# Fitting a minibinder to a ricin B lectin domain

How does a small helical protein hold on to a surface made largely of loops? This site, on a ricin B lectin domain-containing protein from Clathrus columnatus, mixes nonpolar side chains with polar ones and exposed backbone. Covering the nonpolar groups releases water favorably, but burying a polar group costs energy unless it finds a hydrogen-bond partner.

Target sequence: MSIVRIPPGTYSIESIKYSGRVIDLQGSSPVAGTPIITFNNNSTANQIWNLQYTDEKALIFTLQAASPSSNAFSPSVSPGAKLVGTPLQLIGLQARATGGASVYQIIAPTQPGTQDLALVAGPNNGDQIEFRVLIASDPAQQWRFNSLG

Starting 70-residue binder: MKEKIFEKFKKIQKQIHPNSSEESIRKQFELAVKDPALVDLLEKIAKNPYYKKSYREKMKEEAELIKEVQ

A model of the two together, with the target as the first chain:
């Protein structure tokens, strides 16, 4: 598995399979457990994500919404686990290269010997993002990181 | 006592997130002290076999520290 470095910065993160939908903190809510969904891009602060590294060796980063400043996380990292917002800065995420420019799979930094898990966009606007078993060729698991600064 | 517990929490947070500011760590600590759902989150992580044992142990320790001041 090829873990790669996405430059730190501010991004809109767009689904490859469902073009025009971006990672969105539902309802701009700061409440822990708020769903993180794919939603039609409206360029609001709850669809804009700050990427910062917390472990430069393992290339683990956090994604924090620009407003409210909730962090993307799943406490139940297993197949089918839902992505939520939390005010806590917990263990982050990693990126896997796909070969496309600025296109990555976003994966959980799971321990060796477990299945690799990647974030998957659901087919409907407003579907909550889930972790699923990594499938390298699945465009629903691929995300374009569009730099905003 | 609360400040003594915060210093222990900060030490663990710096081991996981060495670039985090004290201001950010304190904000997180204060939120977690006030919100039992955040402690529940740490406990769920501590029991999740997909995460490394060392990380699970740190989350358990953080949850225990926060409970001491709730």
């Amino acid at each position: 598995m090829s873990i790669v470095r996405i430059p730190p910065g501010t991004y809109s993160i767009e689904s490859i399979k469902y073009s025009g939908r971006v990672i969105d903190l539902q309802g701009s809510s700061p409440v822990a457990g708020t769903p993180i969904i794919t939603f039609n891009n409206n360029s609001t602060a709850n669809q804009i994500w700050n990427l910062q590294y917390t472990d430069e060796k393992a290339l683990i980063f956090t994604l924090q919404a620009a407003s409210p400043s909730s962090n993307a996380f799943s406490p139940s990292v297993s197949p089918g686990a839902k992505l939520v917002g939390t005010p806590l800065q917990l263990i982050g995420l990693q990126a896997r290269a796909t070969g496309g420019a600025s296109v990555y799979q976003i994966i959980a930094p799971t321990q060796p010997g477990t299945q690799d898990l990647a974030l998957v966009a659901g087919p409907n606007n407003g579907d909550q993002i889930e972790f699923r078993v990594l499938i390298a060729s699945d465009p629903a698991q691929q995300w374009r990181f569009n730099s905003l600064g | 006592m609360k400040e003594k517990i915060f210093e222990k929490f900060k030490k663990i947070q710096k081991q996981i997130h060495p670039n985090s500011s004290e201001e950010s760590i304190r904000k997180q600590f204060e939120l977690a002290v006030k919100d039992p759902a955040l402690v529940d989150l740490l406990e769920k992580i501590a029991k999740n076999p997909y995460y490394k044992k060392s990380y699970r142990e740190k989350m358990k320790e953080e949850a225990e520290l926060i409970k001491e001041v709730q």

Every structure and binding outcome here is computed, with no experiment behind it. Each trial makes substitutions in the parent, the best binder so far, and is judged against it.

## Trial 1: Q28L

Would Q28L hurt the binder's grip on the target?

Result: Yes, it is predicted to weaken binding. Gln28, in the binder's second helix, lies against target Leu88 and Gln89 and hydrogen-bonds to the Gln89 backbone. Leucine's side chain cannot make that bond, which may explain why the variant has no reliable bound arrangement.

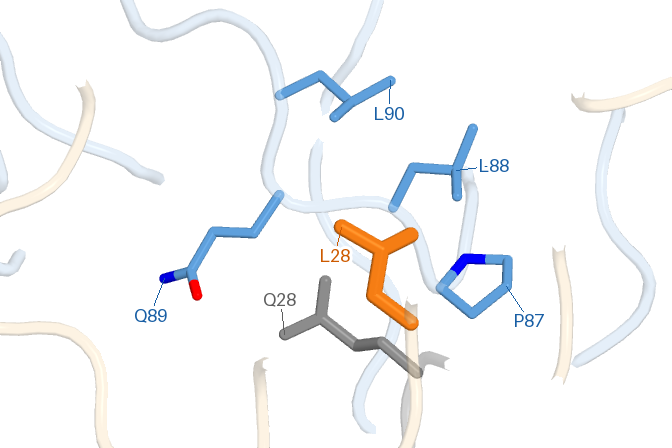
Q28L beside target Leu88 and Gln89, with the old side chain gray, the new one orange and target residues blue. These views use one predicted model apiece and draw its polar contacts as dashes; only those that persist from model to model count as bonds in the text.

## Trial 2: L38P and Y50L

Would dropping L38P with Y50L mean missing a better binder?

Result: No, predicted binding declines. Binder Leu38, in the third helix, covers target Pro87 and Leu88, while loop residue Tyr50 spreads across target Val77, Ser78, Thr110, Thr114 and Leu117. The variant cannot be placed dependably. Proline may disturb the helix and leucine lacks a broad ring, so either could be responsible.

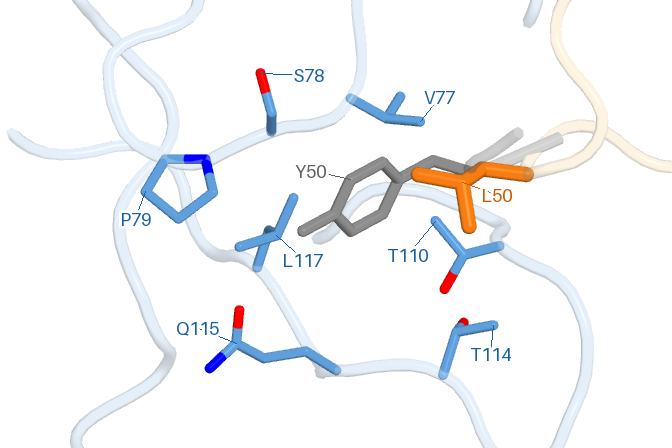
Y50L near target Val77, Thr114 and Leu117.

## Trial 3: L38Q and Y50H

Is L38Q with Y50H beneficial, detrimental or neutral?

Result: Detrimental, by prediction. Again no convincing complex forms. Glutamine brings a polar amide to the nonpolar patch at target Pro87 and Leu88, and histidine offers a smaller, more polar ring than Tyr50. Both plausibly spoil the fit, but their effects cannot be separated.

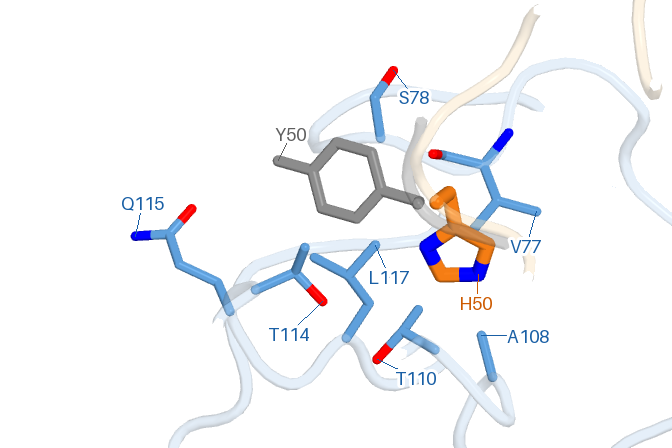
Y50H, laid onto the earlier design's pose, near target Val77, Thr114 and Leu117.

## Trial 4: L38Y and N48W

Would L38Y with N48W loosen the binder's hold?

Result: Yes, computed binding weakens, and the variant's position is uncertain. Tyrosine may be too bulky for Leu38's place against target Pro87 and Leu88. Tryptophan, meanwhile, removes the small amide of binder loop residue Asn48, which bonds to the backbone of target Pro75.

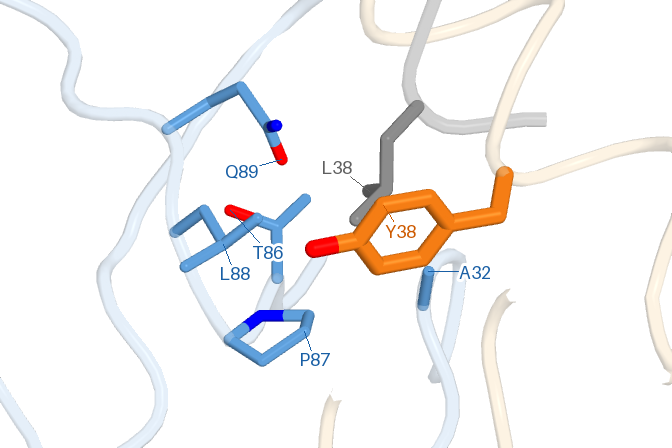
L38Y beside target Pro87 and Leu88.

## Trial 5: K10L and Q13F

Would we miss a better binder by setting aside K10L with Q13F?

Result: Yes, the pair is predicted to bind better and is carried forward. Both sit in the binder's first helix. Position 10 has no lasting target contact either way, and position 13 only grazes target Gln89. Elsewhere, binder Gln28 gains a bond to Gln89 and Leu42 reaches target Leu90, though Tyr51 loses its bond to the target's Ser74 backbone. The nonpolar replacements may help indirectly, by settling the helices.

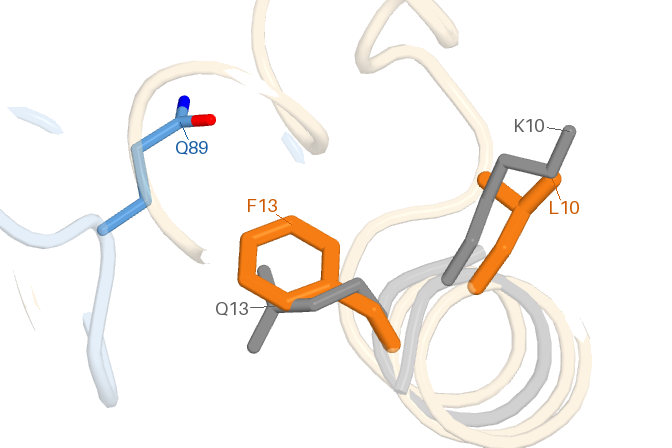
Q13F and K10L, with target Gln89.

## Trial 6: Q28Y and N48F

Which label fits Q28Y with N48F: beneficial, detrimental or neutral?

Result: Detrimental, with a large predicted loss. Binder Gln28 bonds to both the side chain and backbone of target Gln89, while Asn48 skims target Pro75, Ser76 and Val77. With rings replacing both amides, no credible complex emerges. Trial 1 makes position 28 a suspect, without clearing position 48.

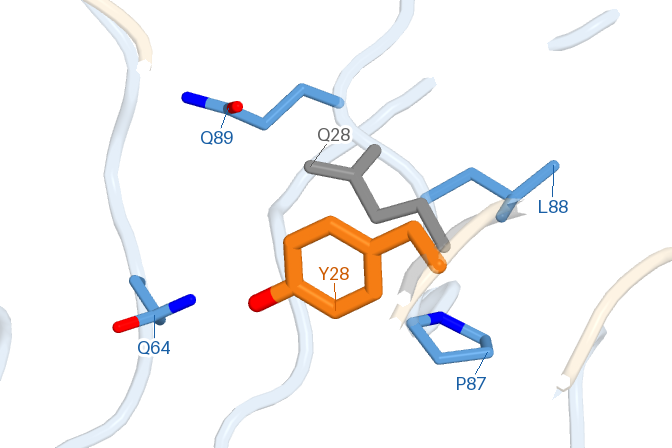
Q28Y, laid onto the earlier design's pose, near target Leu88 and Gln89.

## Trial 7: N48D

Would N48D hurt the binder's grip?

Result: No, it improves predicted binding and joins the parent. Where asparagine only brushed the target loop, aspartate nestles against Ser76 and hydrogen-bonds to it and to the Val77 backbone. A carboxylate accepts bonds well from hydroxyl and backbone NH groups, which probably explains the gain. Binder Ile45 also engages target Pro75, although Pro49 loses its backbone bond to target Gln111.

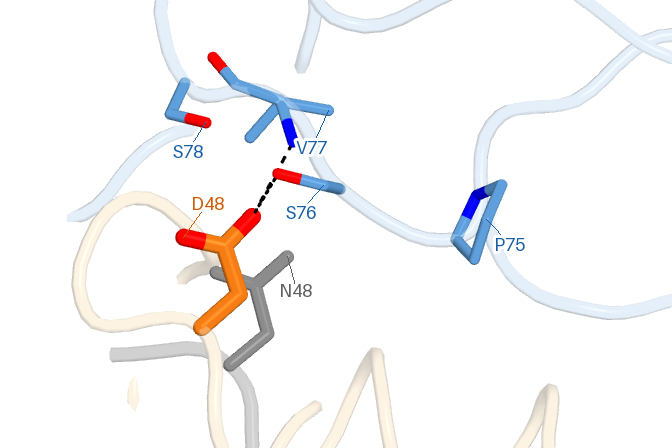
N48D beside target Ser76 and Val77.

## Trial 8: L31A and K44M

Would discarding L31A with K44M cost us a better binder?

Result: No, modelled binding falls. Shortening Leu31 in the binder's second helix removes its contact with target Pro87. In the third helix, Met44 rests on target Pro75 as lysine did, but neighboring Ile45 loses its backbone bond to that proline. Either loss could matter.

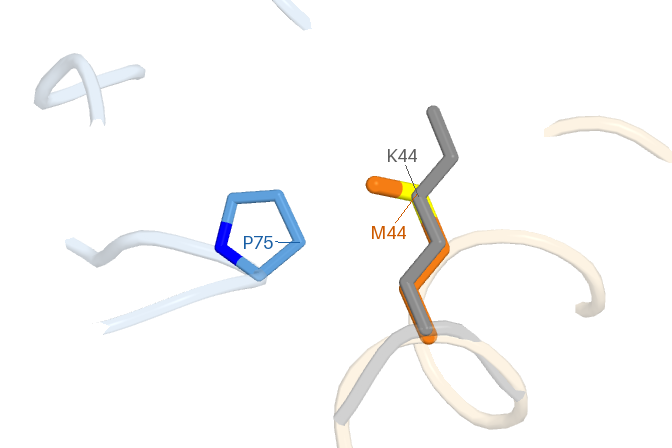
K44M beside target Pro75.

## Trial 9: H17Y and Y50N

Should we call H17Y with Y50N beneficial, detrimental or neutral?

Result: Detrimental in the prediction. In the binder's first loop, Tyr17 keeps histidine's contacts with target Thr54 and Gln89 and adds a bond to the target's Ile91 backbone. Asn50 still meets target Val77 and bonds to Gln111, but gives up Ser78, Pro79, Thr114 and Leu117. That lost coverage may outweigh anything gained at position 17.

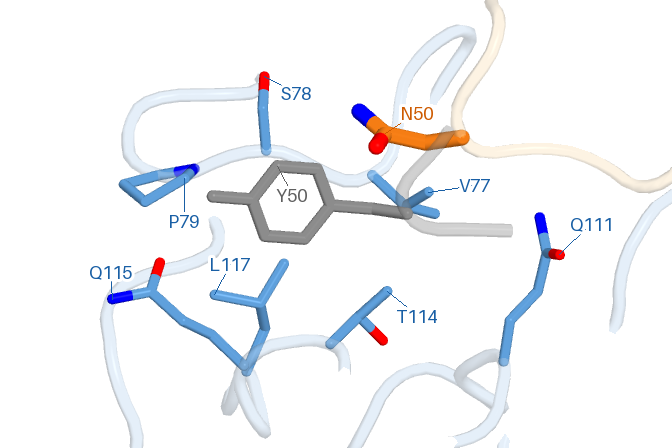
Y50N near target Val77, Gln111, Thr114 and Leu117.

## Trial 10: Y50W and M59F

Would Y50W with M59F weaken the binder's hold?

Result: Yes, binding is expected to weaken. Binder Trp50 keeps tyrosine's contacts, and Phe59, in the fourth helix, adds target Leu90 to methionine's contact with Ile91. These local contacts do not explain the decline. The larger rings may shift the binder, since its Ile16 leaves target Ile91 and its Ile45 leaves target Pro75.

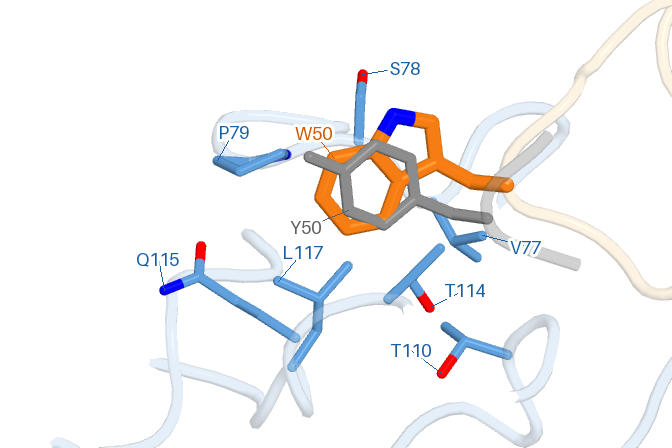
Y50W near target Val77, Pro79, Thr114 and Leu117.

## Trial 11: P49N

Would leaving out P49N mean overlooking a better binder?

Result: No, predicted binding drops. Binder Pro49 lightly touches target Gln111 and Thr114. Asn49 makes a backbone bond to Gln111, yet binder Ile16 and Met59 lose target Ile91, and Tyr51 loses target Ser76. Proline's rigidity may shape this loop in a way worth more than the new bond.

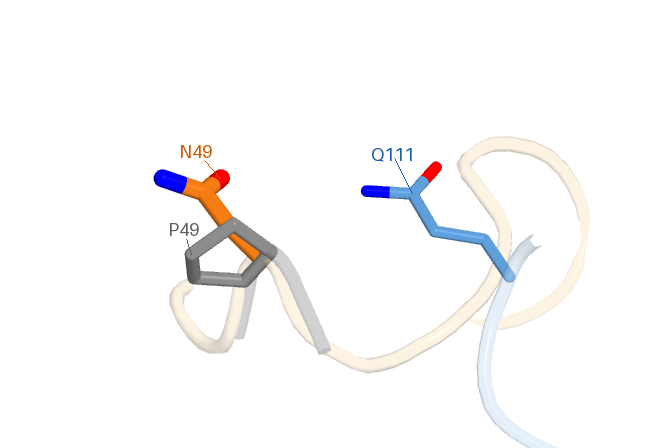
P49N beside target Gln111.

## Trial 12: N19E

Is N19E beneficial, detrimental or neutral?

Result: Beneficial by computation, so it enters the parent. Asn19, in the binder's first loop, bonds to the backbone of target Tyr53. Glu19 instead pairs backbone to backbone with target Thr54 and lies along Thr54, Asp55 and Glu56. Those acidic neighbors make charge attraction an unlikely reason; a closer fit along the strand seems likelier.

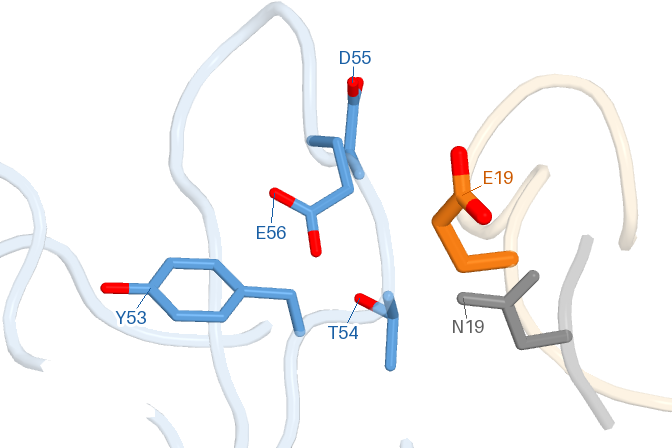
N19E beside target Tyr53, Thr54, Asp55 and Glu56.

## Trial 13: I12V and I45V

Would I12V with I45V hurt the binder's grip?

Result: No, predicted binding holds about steady, and the parent stays. Position 12, in the binder's first helix, has no persistent target contact before or after. Val45 keeps target Phe73 and Pro75 but no longer reaches Leu90 and Ile91, suggesting that isoleucine's extra reach is dispensable here.

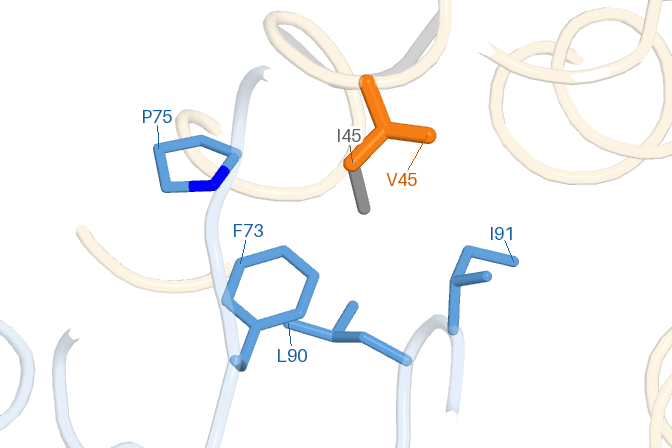
I45V near target Phe73, Pro75, Leu90 and Ile91.

## Trial 14: I12V and L31A

Would passing over I12V with L31A mean missing a better binder?

Result: No, computed binding declines. Binder Val12 stays clear of the target, and Ala31 only skims target Pro87, which leucine covered. Binder His17 and Glu19 also lose bonds to target Thr54. Trimming both side chains may let the helices shift and displace that loop.

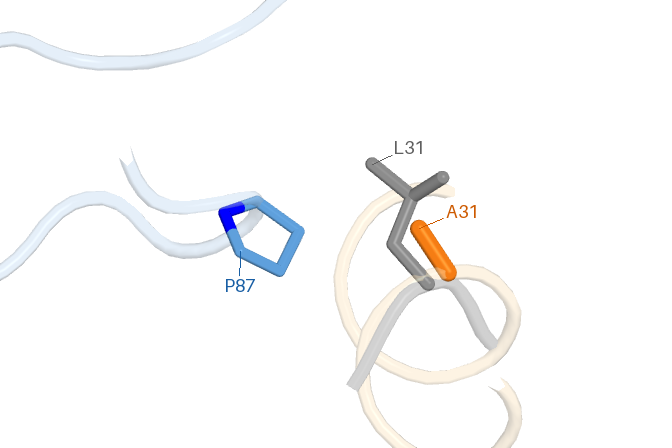
L31A near target Pro87, with the old binder laid onto the new pose.

## Trial 15: Y55R

Which describes Y55R: beneficial, detrimental or neutral?

Result: Detrimental, and the predicted loss is large. Tyr55, in the binder's fourth helix, rests against target Ile60, Ile91 and Pro109. Arginine keeps Ile91 and bonds to the backbone of Leu90 and Ile91, but leaves Ile60 and Pro109. Binder Leu41 and Ile45 also lose target Leu90. A flexible, charged chain seems a poor replacement for a ring in these nonpolar surroundings.

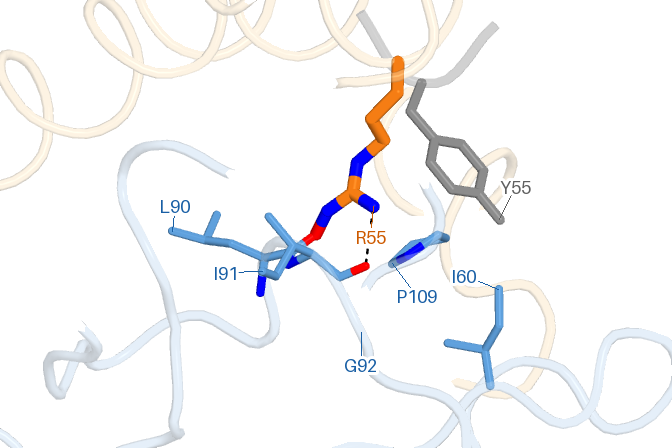
Y55R among target Ile60, Leu90, Ile91 and Pro109.

## Trial 16: L31A and A37N

Would L31A with A37N loosen the binder's hold?

Result: No, predicted binding improves, and both are carried forward. Ala31 again keeps only faint contact with target Pro87. At binder loop position 37, where alanine made no steady contact, asparagine touches target Ala32 and bonds to its backbone. Binder Phe9 also reaches target Leu88. Since L31A accompanied losses in trials 8 and 14, Asn37 is the likelier contributor, though it is never tested alone.

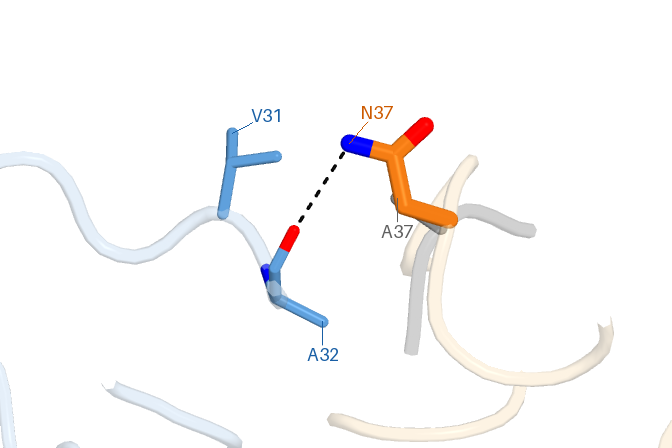
A37N near target Val31 and Ala32, with the old binder laid onto the new pose.

## Trial 17: E19M and L42Q

Would dropping E19M with L42Q cost us a better binder?

Result: No, predicted binding falls sharply. Binder Met19 touches target Thr54 and Glu56 as glutamate did. In the third helix, Gln42 keeps target Leu90 but loses Leu88, and nearby Leu38 slips off target Ala32 and Pro87. A polar amide among leucines is the more obvious suspect, though E19M may contribute.

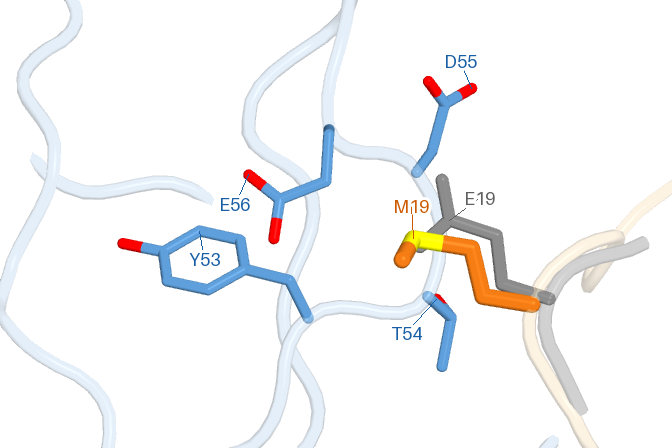
E19M beside target Thr54 and Glu56.

## Trial 18: Y55M

Is Y55M beneficial, detrimental or neutral?

Result: Detrimental, by a wide predicted margin. Methionine still touches target Ile91 but loses the bond that binder Tyr55 makes to its backbone. Binder Leu38 and Leu42 also lose target Pro87 and Leu88, respectively. Arginine bonded to that backbone and still fared poorly, so tyrosine's rigid ring probably matters, perhaps together with its hydroxyl.

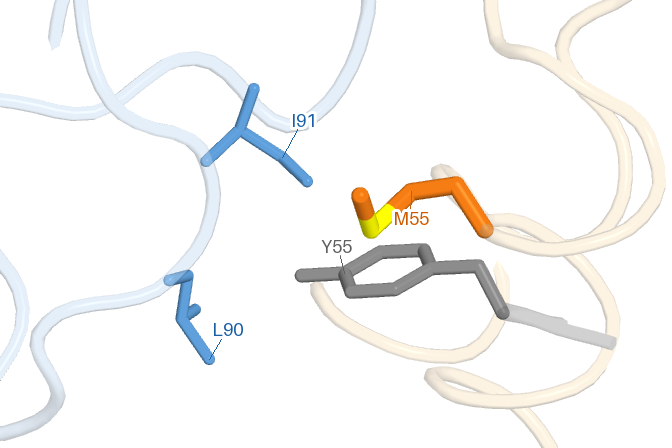
Y55M near target Leu90 and Ile91.

## What this target wants from a binder

The best design comes from trial 16 and carries K10L, Q13F, N19E, L31A, A37N and N48D. Its modelled interface is confident, and it is predicted to bind far better than the start.

Final sequence: MKEKIFEKFLKIFKQIHPESSEESIRKQFEAAVKDPNLVDLLEKIAKDPYYKKSYREKMKEEAELIKEVQ

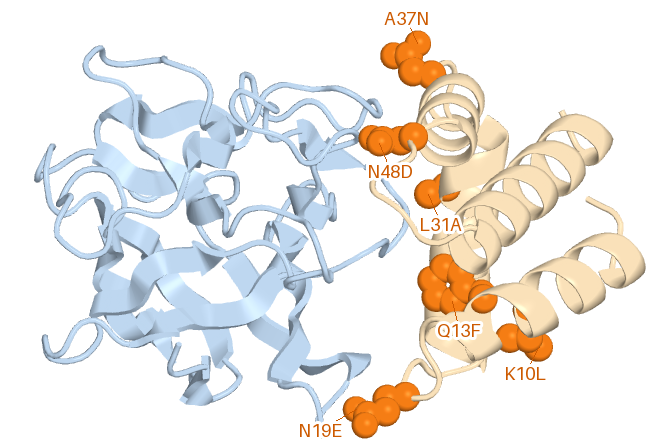
The final complex, with the target pale blue, the binder pale orange and side chains that differ from the start as orange spheres.

The predictions favor a nonpolar center, with binder Leu38, Leu41, Leu42 and Ile45 covering target Phe73, Pro75, Pro87, Leu88 and Leu90. Valine appears tolerable at 45. They also favor tyrosine at 55, against target Ile91, and probably at 50, against target Val77 and Thr114, although position 50 only ever changes alongside another.

Around that center, they favor well-placed polar groups: binder Gln28 and His17 bonding to target Gln89, Glu19 along target Thr54, and probably Asn37 at the backbone of target Ala32. Binder Asp48 is favored too, though its bonds near target Ser76 are not evident in the final model.

The clearest things to avoid are replacing binder Gln28 with leucine, Pro49 with asparagine, or Tyr55 with a flexible chain. Paired substitutions also caution against polar residues at 38 and 42 and bulky rings at 38 and 48. On this surface, a new hydrogen bond is not expected to help if the surrounding nonpolar fit is lost.